The target was a DUF1508 domain-containing protein from Curtobacterium, possibly just one domain of it.

Target sequence: MQAITWRHDSGAHWTARRDGIVVGTIDQGQGYELHSTDGTIRGSHNSLGNAQAQLDAWAAWTIGPDRS

Starting nanobody (VHH), numbered sequentially along the chain: EVQLVESGGGLVQPGGSLRLSCAASGFTADIYLTAWFRQAPGKEREGVSGILNVAGITYYADSVKGRFTISSDNAKNTVYLQMNSLRPEDTAVYYCARFEIDPSPPVSYVSGEYWGKGTLVTVSS

This is the structural model for those sequences.
């Protein structure tokens, strides 16, 4: 399982990377709007942490950890 | 000691229903995903469904959408997978997993990973 690194690119915009590859973005308006790069995940959240958690959970669930 | 205990597996006819339970104890994380994975003989383990304990977010594999429903009873620290319209291809060992998430900026990551022992579901005539 690889960590997702979040970067605050500008005032209301964040970019998530895993292994150097952009996997999602968050844009802040009235709430925090998460979009995955492949379009499969979208979410509106009241906090940055919850938006980040949605993407982390998606990555954990879709890739699945090694059973070992 | 942290623990995940699955139950509810068994033999069921095609078109039938089962409800799996995953009872959790000993966990202290504030944000976590509880997820079901399955592995059929000769196949890779695949994600089935997951529920994030914040924001009411659920995840489903395309193959189970409309047939399976994940839910939680946080007072009992238990997650359920209601499986309806079961098919022979749903036959697998179903595993409950919990992924603890640390959303501390600038890095959010899975800070813990725990697995149950699995419960067998067999869908056959």
């Amino acid at each position: 399982m690889q960590a997702i690194t979040w970067r605050h690119d500008s005032g209301a915009h964040w970019t998530a990377r895993r292994d150097g590859i952009v996997v999602g973005t968050i844009d802040q308006g009235q709430g925090y709007e998460l979009h995955s790069t492949d379009g499969t995940i979208r979410g509106s959240h009241n906090s940055l942490g919850n938006a980040q958690a949605q993407l982390d959970a998606w990555a954990a669930w879709t890739i699945g950890p090694d059973r070992s | 000691e942290v623990q995940l205990v699955e139950s509810g597996g068994g033999l069921v006819q095609p078109g039938g229903s089962l409800r799996l339970s995953c009872a959790a104890s000993g966990f202290t994380a504030d944000i976590y995903l509880t997820a079901w994975f399955r592995q059929a003989p000769g196949k890779e383990r695949e994600g089935v469904s997951g529920i994030l304990n914040v924001a009411g977010i659920t995840y489903y594999a395309d193959s189970v959408k409309g047939r399976f429903t994940i839910s939680s009873d946080n007072a009992k620290n238990t997650v359920y997978l209601q499986m309806n319209s079961l098919r022979p291809e749903d036959t697998a060992v179903y595993y409950c997993a919990r992924f603890e998430i640390d959303p501390s900026p600038p890095v959010s990551y899975v800070s813990g990973e725990y697995w149950g022992k699995g419960t067998l579901v067999t869908v056959s005539s």

Every structure and every effect on binding described here was predicted computationally, not measured.

The first mutant, P105->E in CDR3, was predicted to be neutral. The proline had only grazed the target's Q52, whereas glutamate reached the target's W14 and formed a hydrogen bond. Elsewhere, the binder's V110 and W115 lost their contacts with the target's M1 and P65, which may have offset the new bond. The starting design remained the current lead.

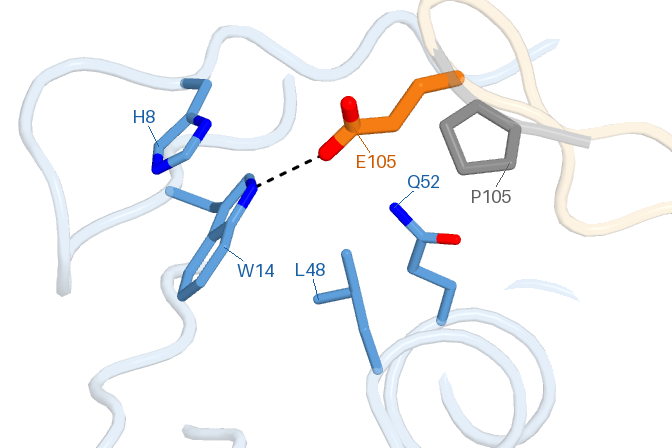
P105->E near the target's H8, W14, L48 and Q52, with the old side chain in gray, the new one in orange and target residues in blue. Dashes in these pictures mark polar contacts in a single prediction; the description keeps to bonds found in a majority of the models.

Y109->H, also in CDR3, left predicted affinity about the same and was not kept. Histidine preserved the backbone hydrogen bond to the target's D56, which does not require a particular side chain, and added a contact with the target's A3. The neighboring binder residue S108 gave up its hydrogen bonds to the target's I4 and W6 but came to rest against Q52.

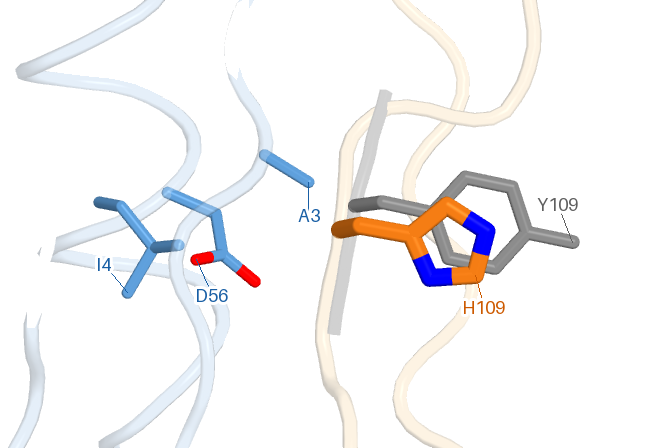
Y109->H with the target's A3, I4 and D56.

In CDR2, V54->F was predicted to be neutral. Valine had leaned on the target's N50, and the larger ring touched both N50 and A53, so there was apparently room for more hydrophobic bulk. However, the binder's S108 again lost its bonds to the target's I4 and W6, and V110 left the target's M1. The current lead did not change.

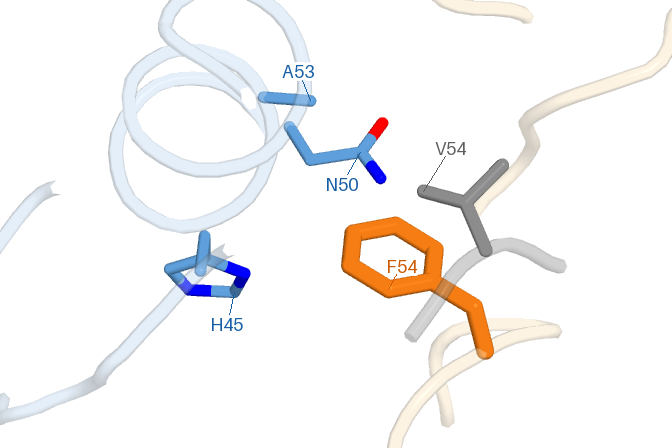
V54->F beside the target's H45, N50 and A53.

Predicted affinity decreased sharply with G50->R in CDR2. The glycine had sat just within reach of the target's W61, and with arginine there, no reliable binding arrangement emerged. A long, charged side chain probably could not fit so close to the tryptophan, and the substitution was dropped.

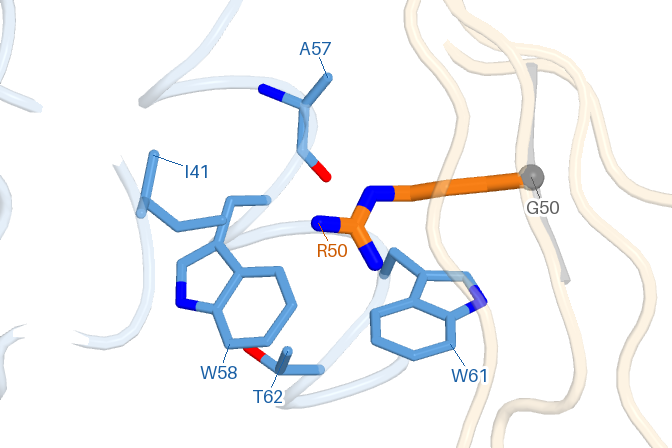
G50->R laid onto the earlier design's pose, with the target's I41, A57, W58, W61 and T62.

A35->I in CDR1 was predicted to be beneficial. Alanine had hardly reached the target's W61, while isoleucine settled against it. A branched hydrocarbon suits the broad face of an indole ring, and filling this gap likely outweighed the losses elsewhere: the binder's F37 left the target's G64, and its Y59 lost both a contact with A57 and a hydrogen bond to the backbone of Q54. This mutant became the current lead.

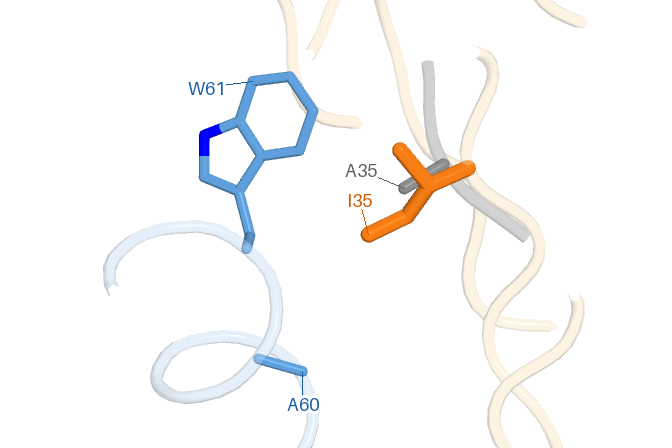
A35->I next to the target's A60 and W61.

With V54->E, predicted affinity decreased steeply, so valine stayed. Its contact with the target's N50 gave way to a complex that could not be modelled with confidence. Since phenylalanine had been tolerated here, size was an unlikely cause. The cost of partly burying a negative charge against the target's helix was a more plausible one.

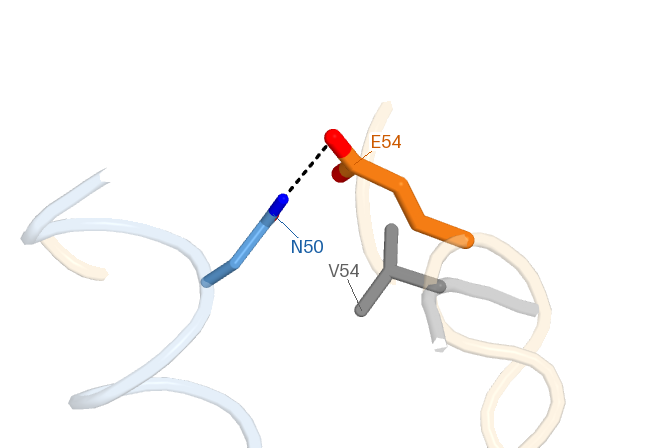
V54->E with the target's N50.

P105->E, now on the background carrying I35, was again predicted to be neutral. Proline had made only glancing contact with the target's L48 and Q52, and glutamate once more hydrogen-bonded to W14. No other contacts were lost this time, which suggested that the bond itself was worth little, as is common for polar contacts that compete with water. It was not carried forward.

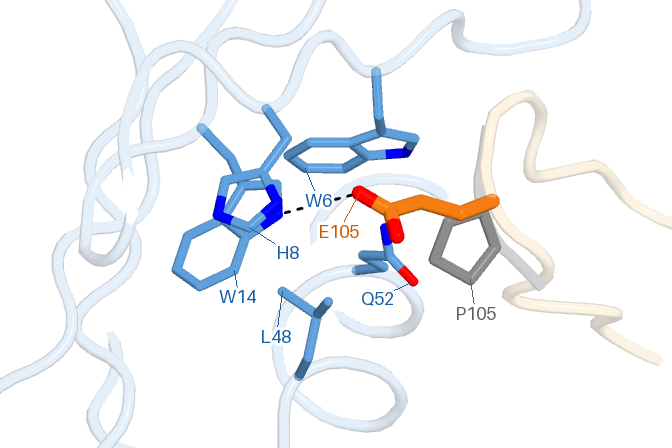
P105->E among the target's W6, H8, W14, L48 and Q52.

The CDR2 substitution L52->Q was predicted to be strongly deleterious. Leucine had rested on the target's A57, and the glutamine mutant had no dependable placement on the target. The two side chains are broadly similar in size, so polarity was the likely problem: an alanine methyl offers an amide nothing to replace its hydrogen bonds to water. Leucine was retained.

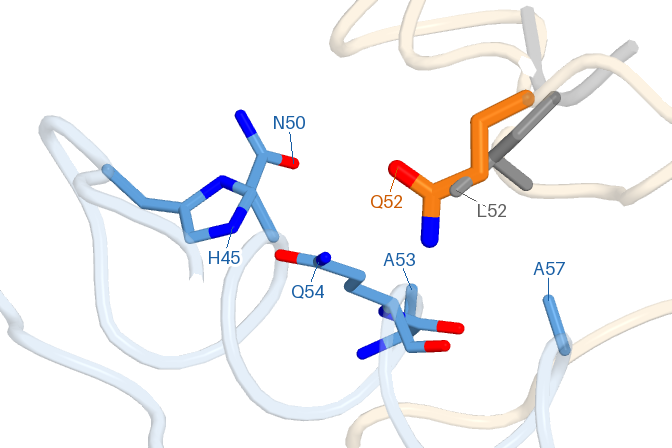
L52->Q with the target's H45, N50, A53, Q54 and A57.

I101->S in CDR3 brought a large decrease in predicted affinity and was discarded. Isoleucine had spanned the target's A53, D56 and A57, covering about a turn of helix. With serine, the binding mode became uncertain, presumably because a small, polar side chain left that largely nonpolar patch uncovered.

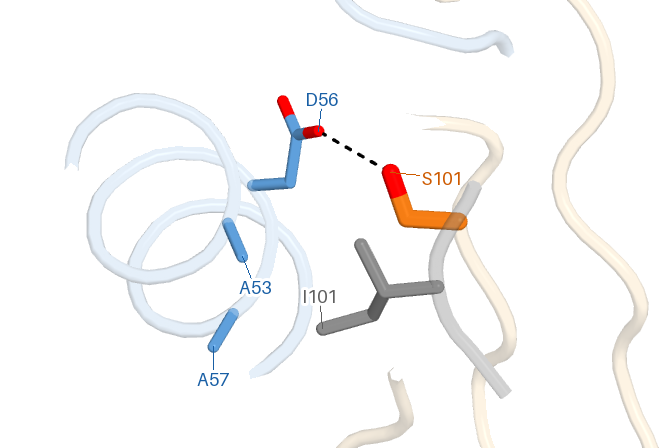
I101->S facing the target's A53, D56 and A57.

For S108->Y in CDR3, predicted affinity also decreased greatly, and the current lead stood. Serine had paired its backbone with that of the target's I4 and hydrogen-bonded to W6 and D56, linking the target's strand and helix. The tyrosine mutant yielded no trustworthy complex. Its ring was probably too large for a site where a short hydroxyl side chain had fitted.

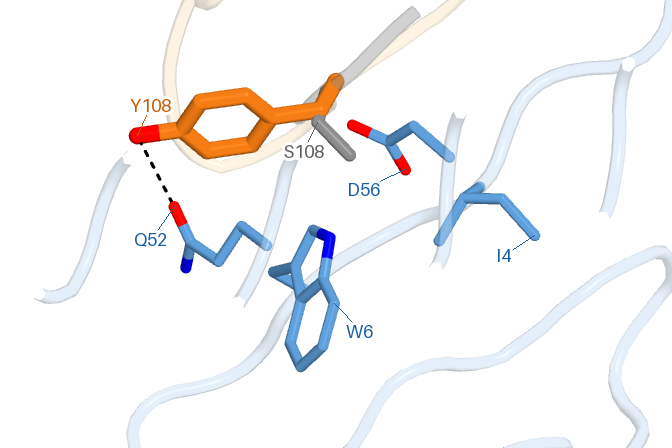
S108->Y with the target's I4, W6, Q52 and D56.

Predicted affinity increased with P103->T in CDR3. Proline had touched the target's G49, and threonine kept that contact while extending to A53. Glycine and alanine leave a shallow stretch on a helix, which a compact, branched side chain may cover well. Releasing the proline's backbone constraint could also have helped. The current lead now carried A35->I+P103->T.

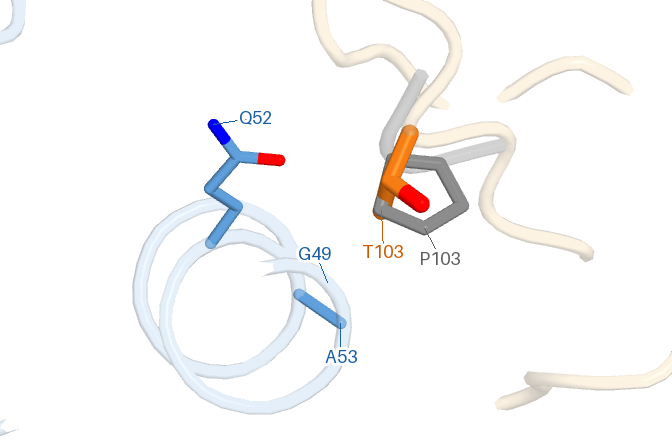
P103->T against the target's G49, Q52 and A53.

P106->S, further along CDR3, was predicted to be strongly beneficial. Both proline and serine made a backbone-to-backbone hydrogen bond with the target's W6, so the direct contact was unchanged. The difference appeared two residues away, where the backbone of the binder's S104 gained a hydrogen bond to the target's Q52. Removing the rigid ring may have let the loop settle against the helix while keeping its hold on the strand. The substitution joined the other two in the current lead.

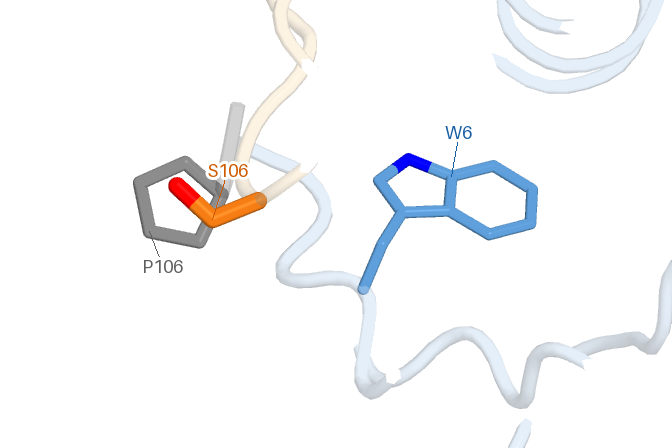
P106->S alongside the target's W6.

I101->N was predicted to be highly deleterious and was not kept. Isoleucine's contacts with the target's A53, D56 and A57 were replaced by no credible bound structure. Asparagine is much closer to isoleucine in size than serine is, yet it fared similarly, which pointed to a need for hydrophobic character as well as volume.

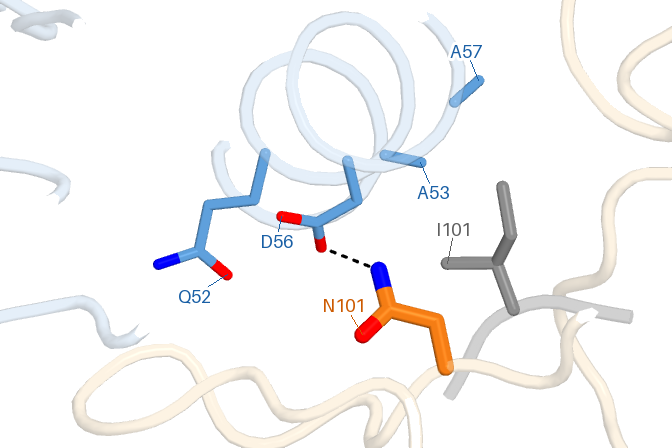
I101->N with the target's Q52, A53, D56 and A57.

Y59->R in CDR2 decreased predicted affinity, so tyrosine stayed. Arginine lay against the same two target tryptophans, W58 and W61. The binder's F37 shifted from the target's P65 to G64, and its F99 picked up A60. These contacts did not clearly explain the decline, although a flat, rigid ring may suit the tryptophans better than a flexible, charged chain.

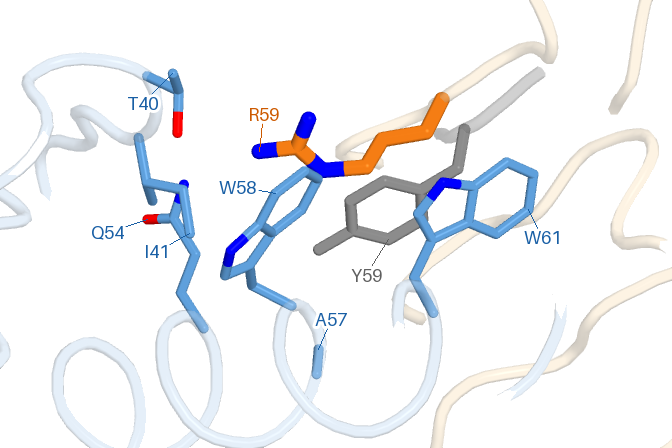
Y59->R near the target's T40, I41, Q54, A57, W58 and W61.

T103->I was likewise predicted to be deleterious, and threonine was retained. Isoleucine kept the target's A53 but traded G49 for Q52, and the binder's I101 lost its own contact with A53. There were gains in CDR2, where L52 reached the target's A53 and Y59 touched A57 and hydrogen-bonded to the backbone of W58, but they did not compensate. The larger side chain may have crowded I101 out of its preferred position.

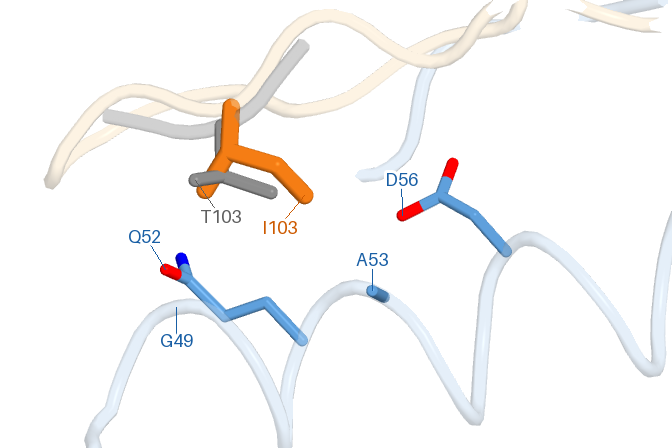
T103->I with the target's G49, Q52, A53 and D56.

In CDR1, L33->I had essentially no effect on predicted affinity. Both isomers contacted the target's A57, and the binder's I35 and F99 each gained a contact with the target's A60 to no evident advantage. The position seemed to accept either shape of aliphatic side chain, and the current lead kept its leucine.

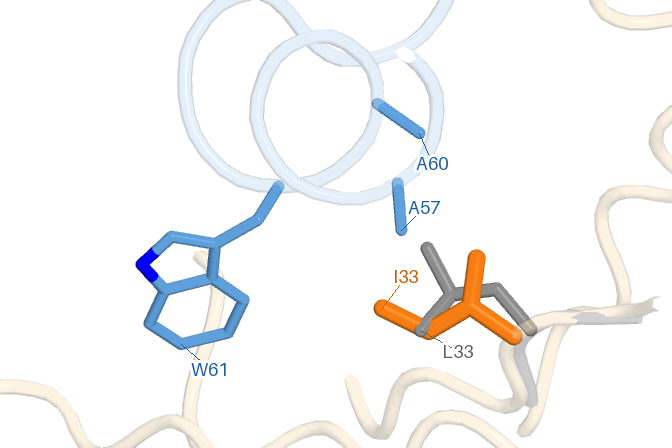
L33->I beside the target's A57, A60 and W61.

A large decrease in predicted affinity followed Y109->P, which was set aside. Proline touched the target's A3, I4 and D56, but tyrosine's backbone hydrogen bond to D56 was gone. So were the backbone bonds from the binder's S104, S106 and S108 to the target's Q52, W6 and I4, respectively, and extra contacts by L52 and Y59 in CDR2 did not make up for them. Histidine had been tolerated here, so the likely cause was proline's backbone, which lacks an amide hydrogen and restricts the loop's shape.

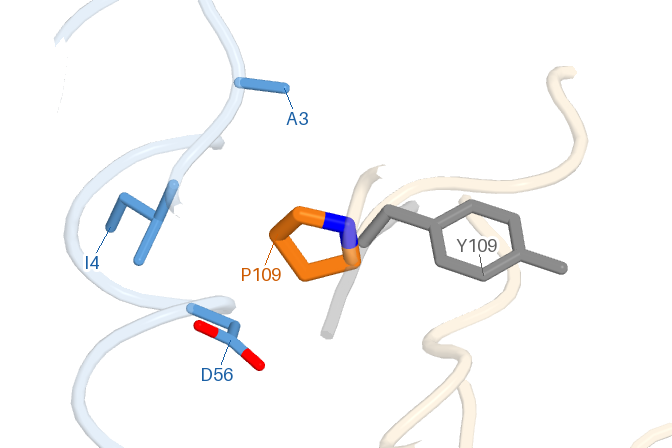
Y109->P with the target's A3, I4 and D56.

S108->E was predicted to be severely deleterious and was not adopted. Serine's hydrogen bonds to the target's I4, W6 and D56 dwindled to a faint touch on I4. The disruption spread along CDR3, with I101 leaving the target's A57, T103 leaving A53 and S104 losing its bond to Q52. Glutamate may have been repelled by D56, but because uncharged tyrosine had also fared badly, limited space was the simplest explanation for both.

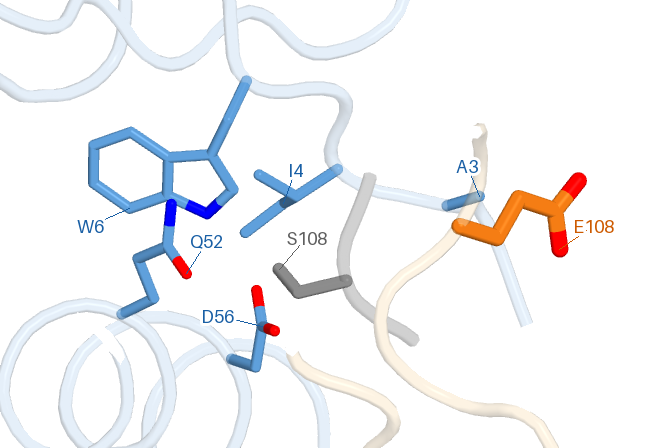
S108->E among the target's A3, I4, W6, Q52 and D56.

The best design overall was A35->I+P103->T+P106->S, with a confidently modelled interface and a large increase in predicted affinity over the starting nanobody.

Final sequence: EVQLVESGGGLVQPGGSLRLSCAASGFTADIYLTIWFRQAPGKEREGVSGILNVAGITYYADSVKGRFTISSDNAKNTVYLQMNSLRPEDTAVYYCARFEIDTSPSVSYVSGEYWGKGTLVTVSS

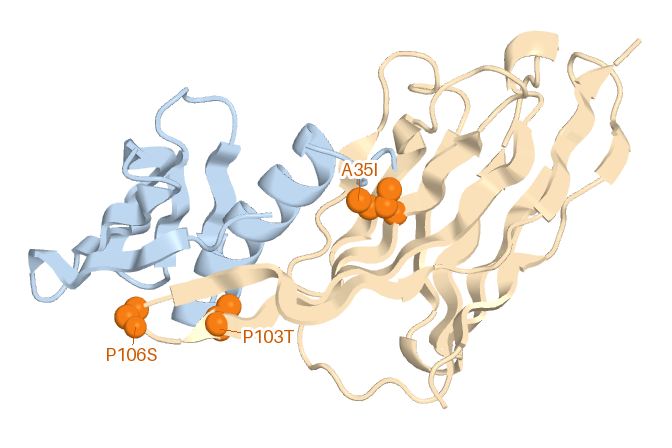
The whole final complex, with the target in pale blue, the binder in pale orange and the side chains that differ from the start as orange spheres.

Overall, the predictions favored hydrophobic cover along the target's helix from G49 to W61. Around the target's A53 and A57, that meant aliphatic side chains at binder positions 101 and 52, with leucine or isoleucine serving equally at 33. The target's W61 was better matched by isoleucine than alanine at 35, and W58 and W61 by tyrosine than arginine at 59. Position 54 accepted valine or phenylalanine over the target's N50, while the shallow G49 and A53 patch preferred threonine at 103 to proline or isoleucine.

The predictions also favored a CDR3 able to hydrogen-bond through its backbone to the target's I4, W6, Q52 and D56. Serine suited position 106, a small serine was the best side chain tried at 108, and position 109 accepted tyrosine or histidine. The framework added contacts in the final model, with F37 and W115 against the target's P65 and a salt bridge from E44 to the target's R67, but these positions were never varied.

An extra hydrogen bond from position 105 to the target's W14 brought no predicted gain. The changes to avoid, according to the predictions, were polar residues at binder positions 52 and 101, a negative charge at 54, a bulky charged residue in place of G50, large side chains at 108 and proline at 109.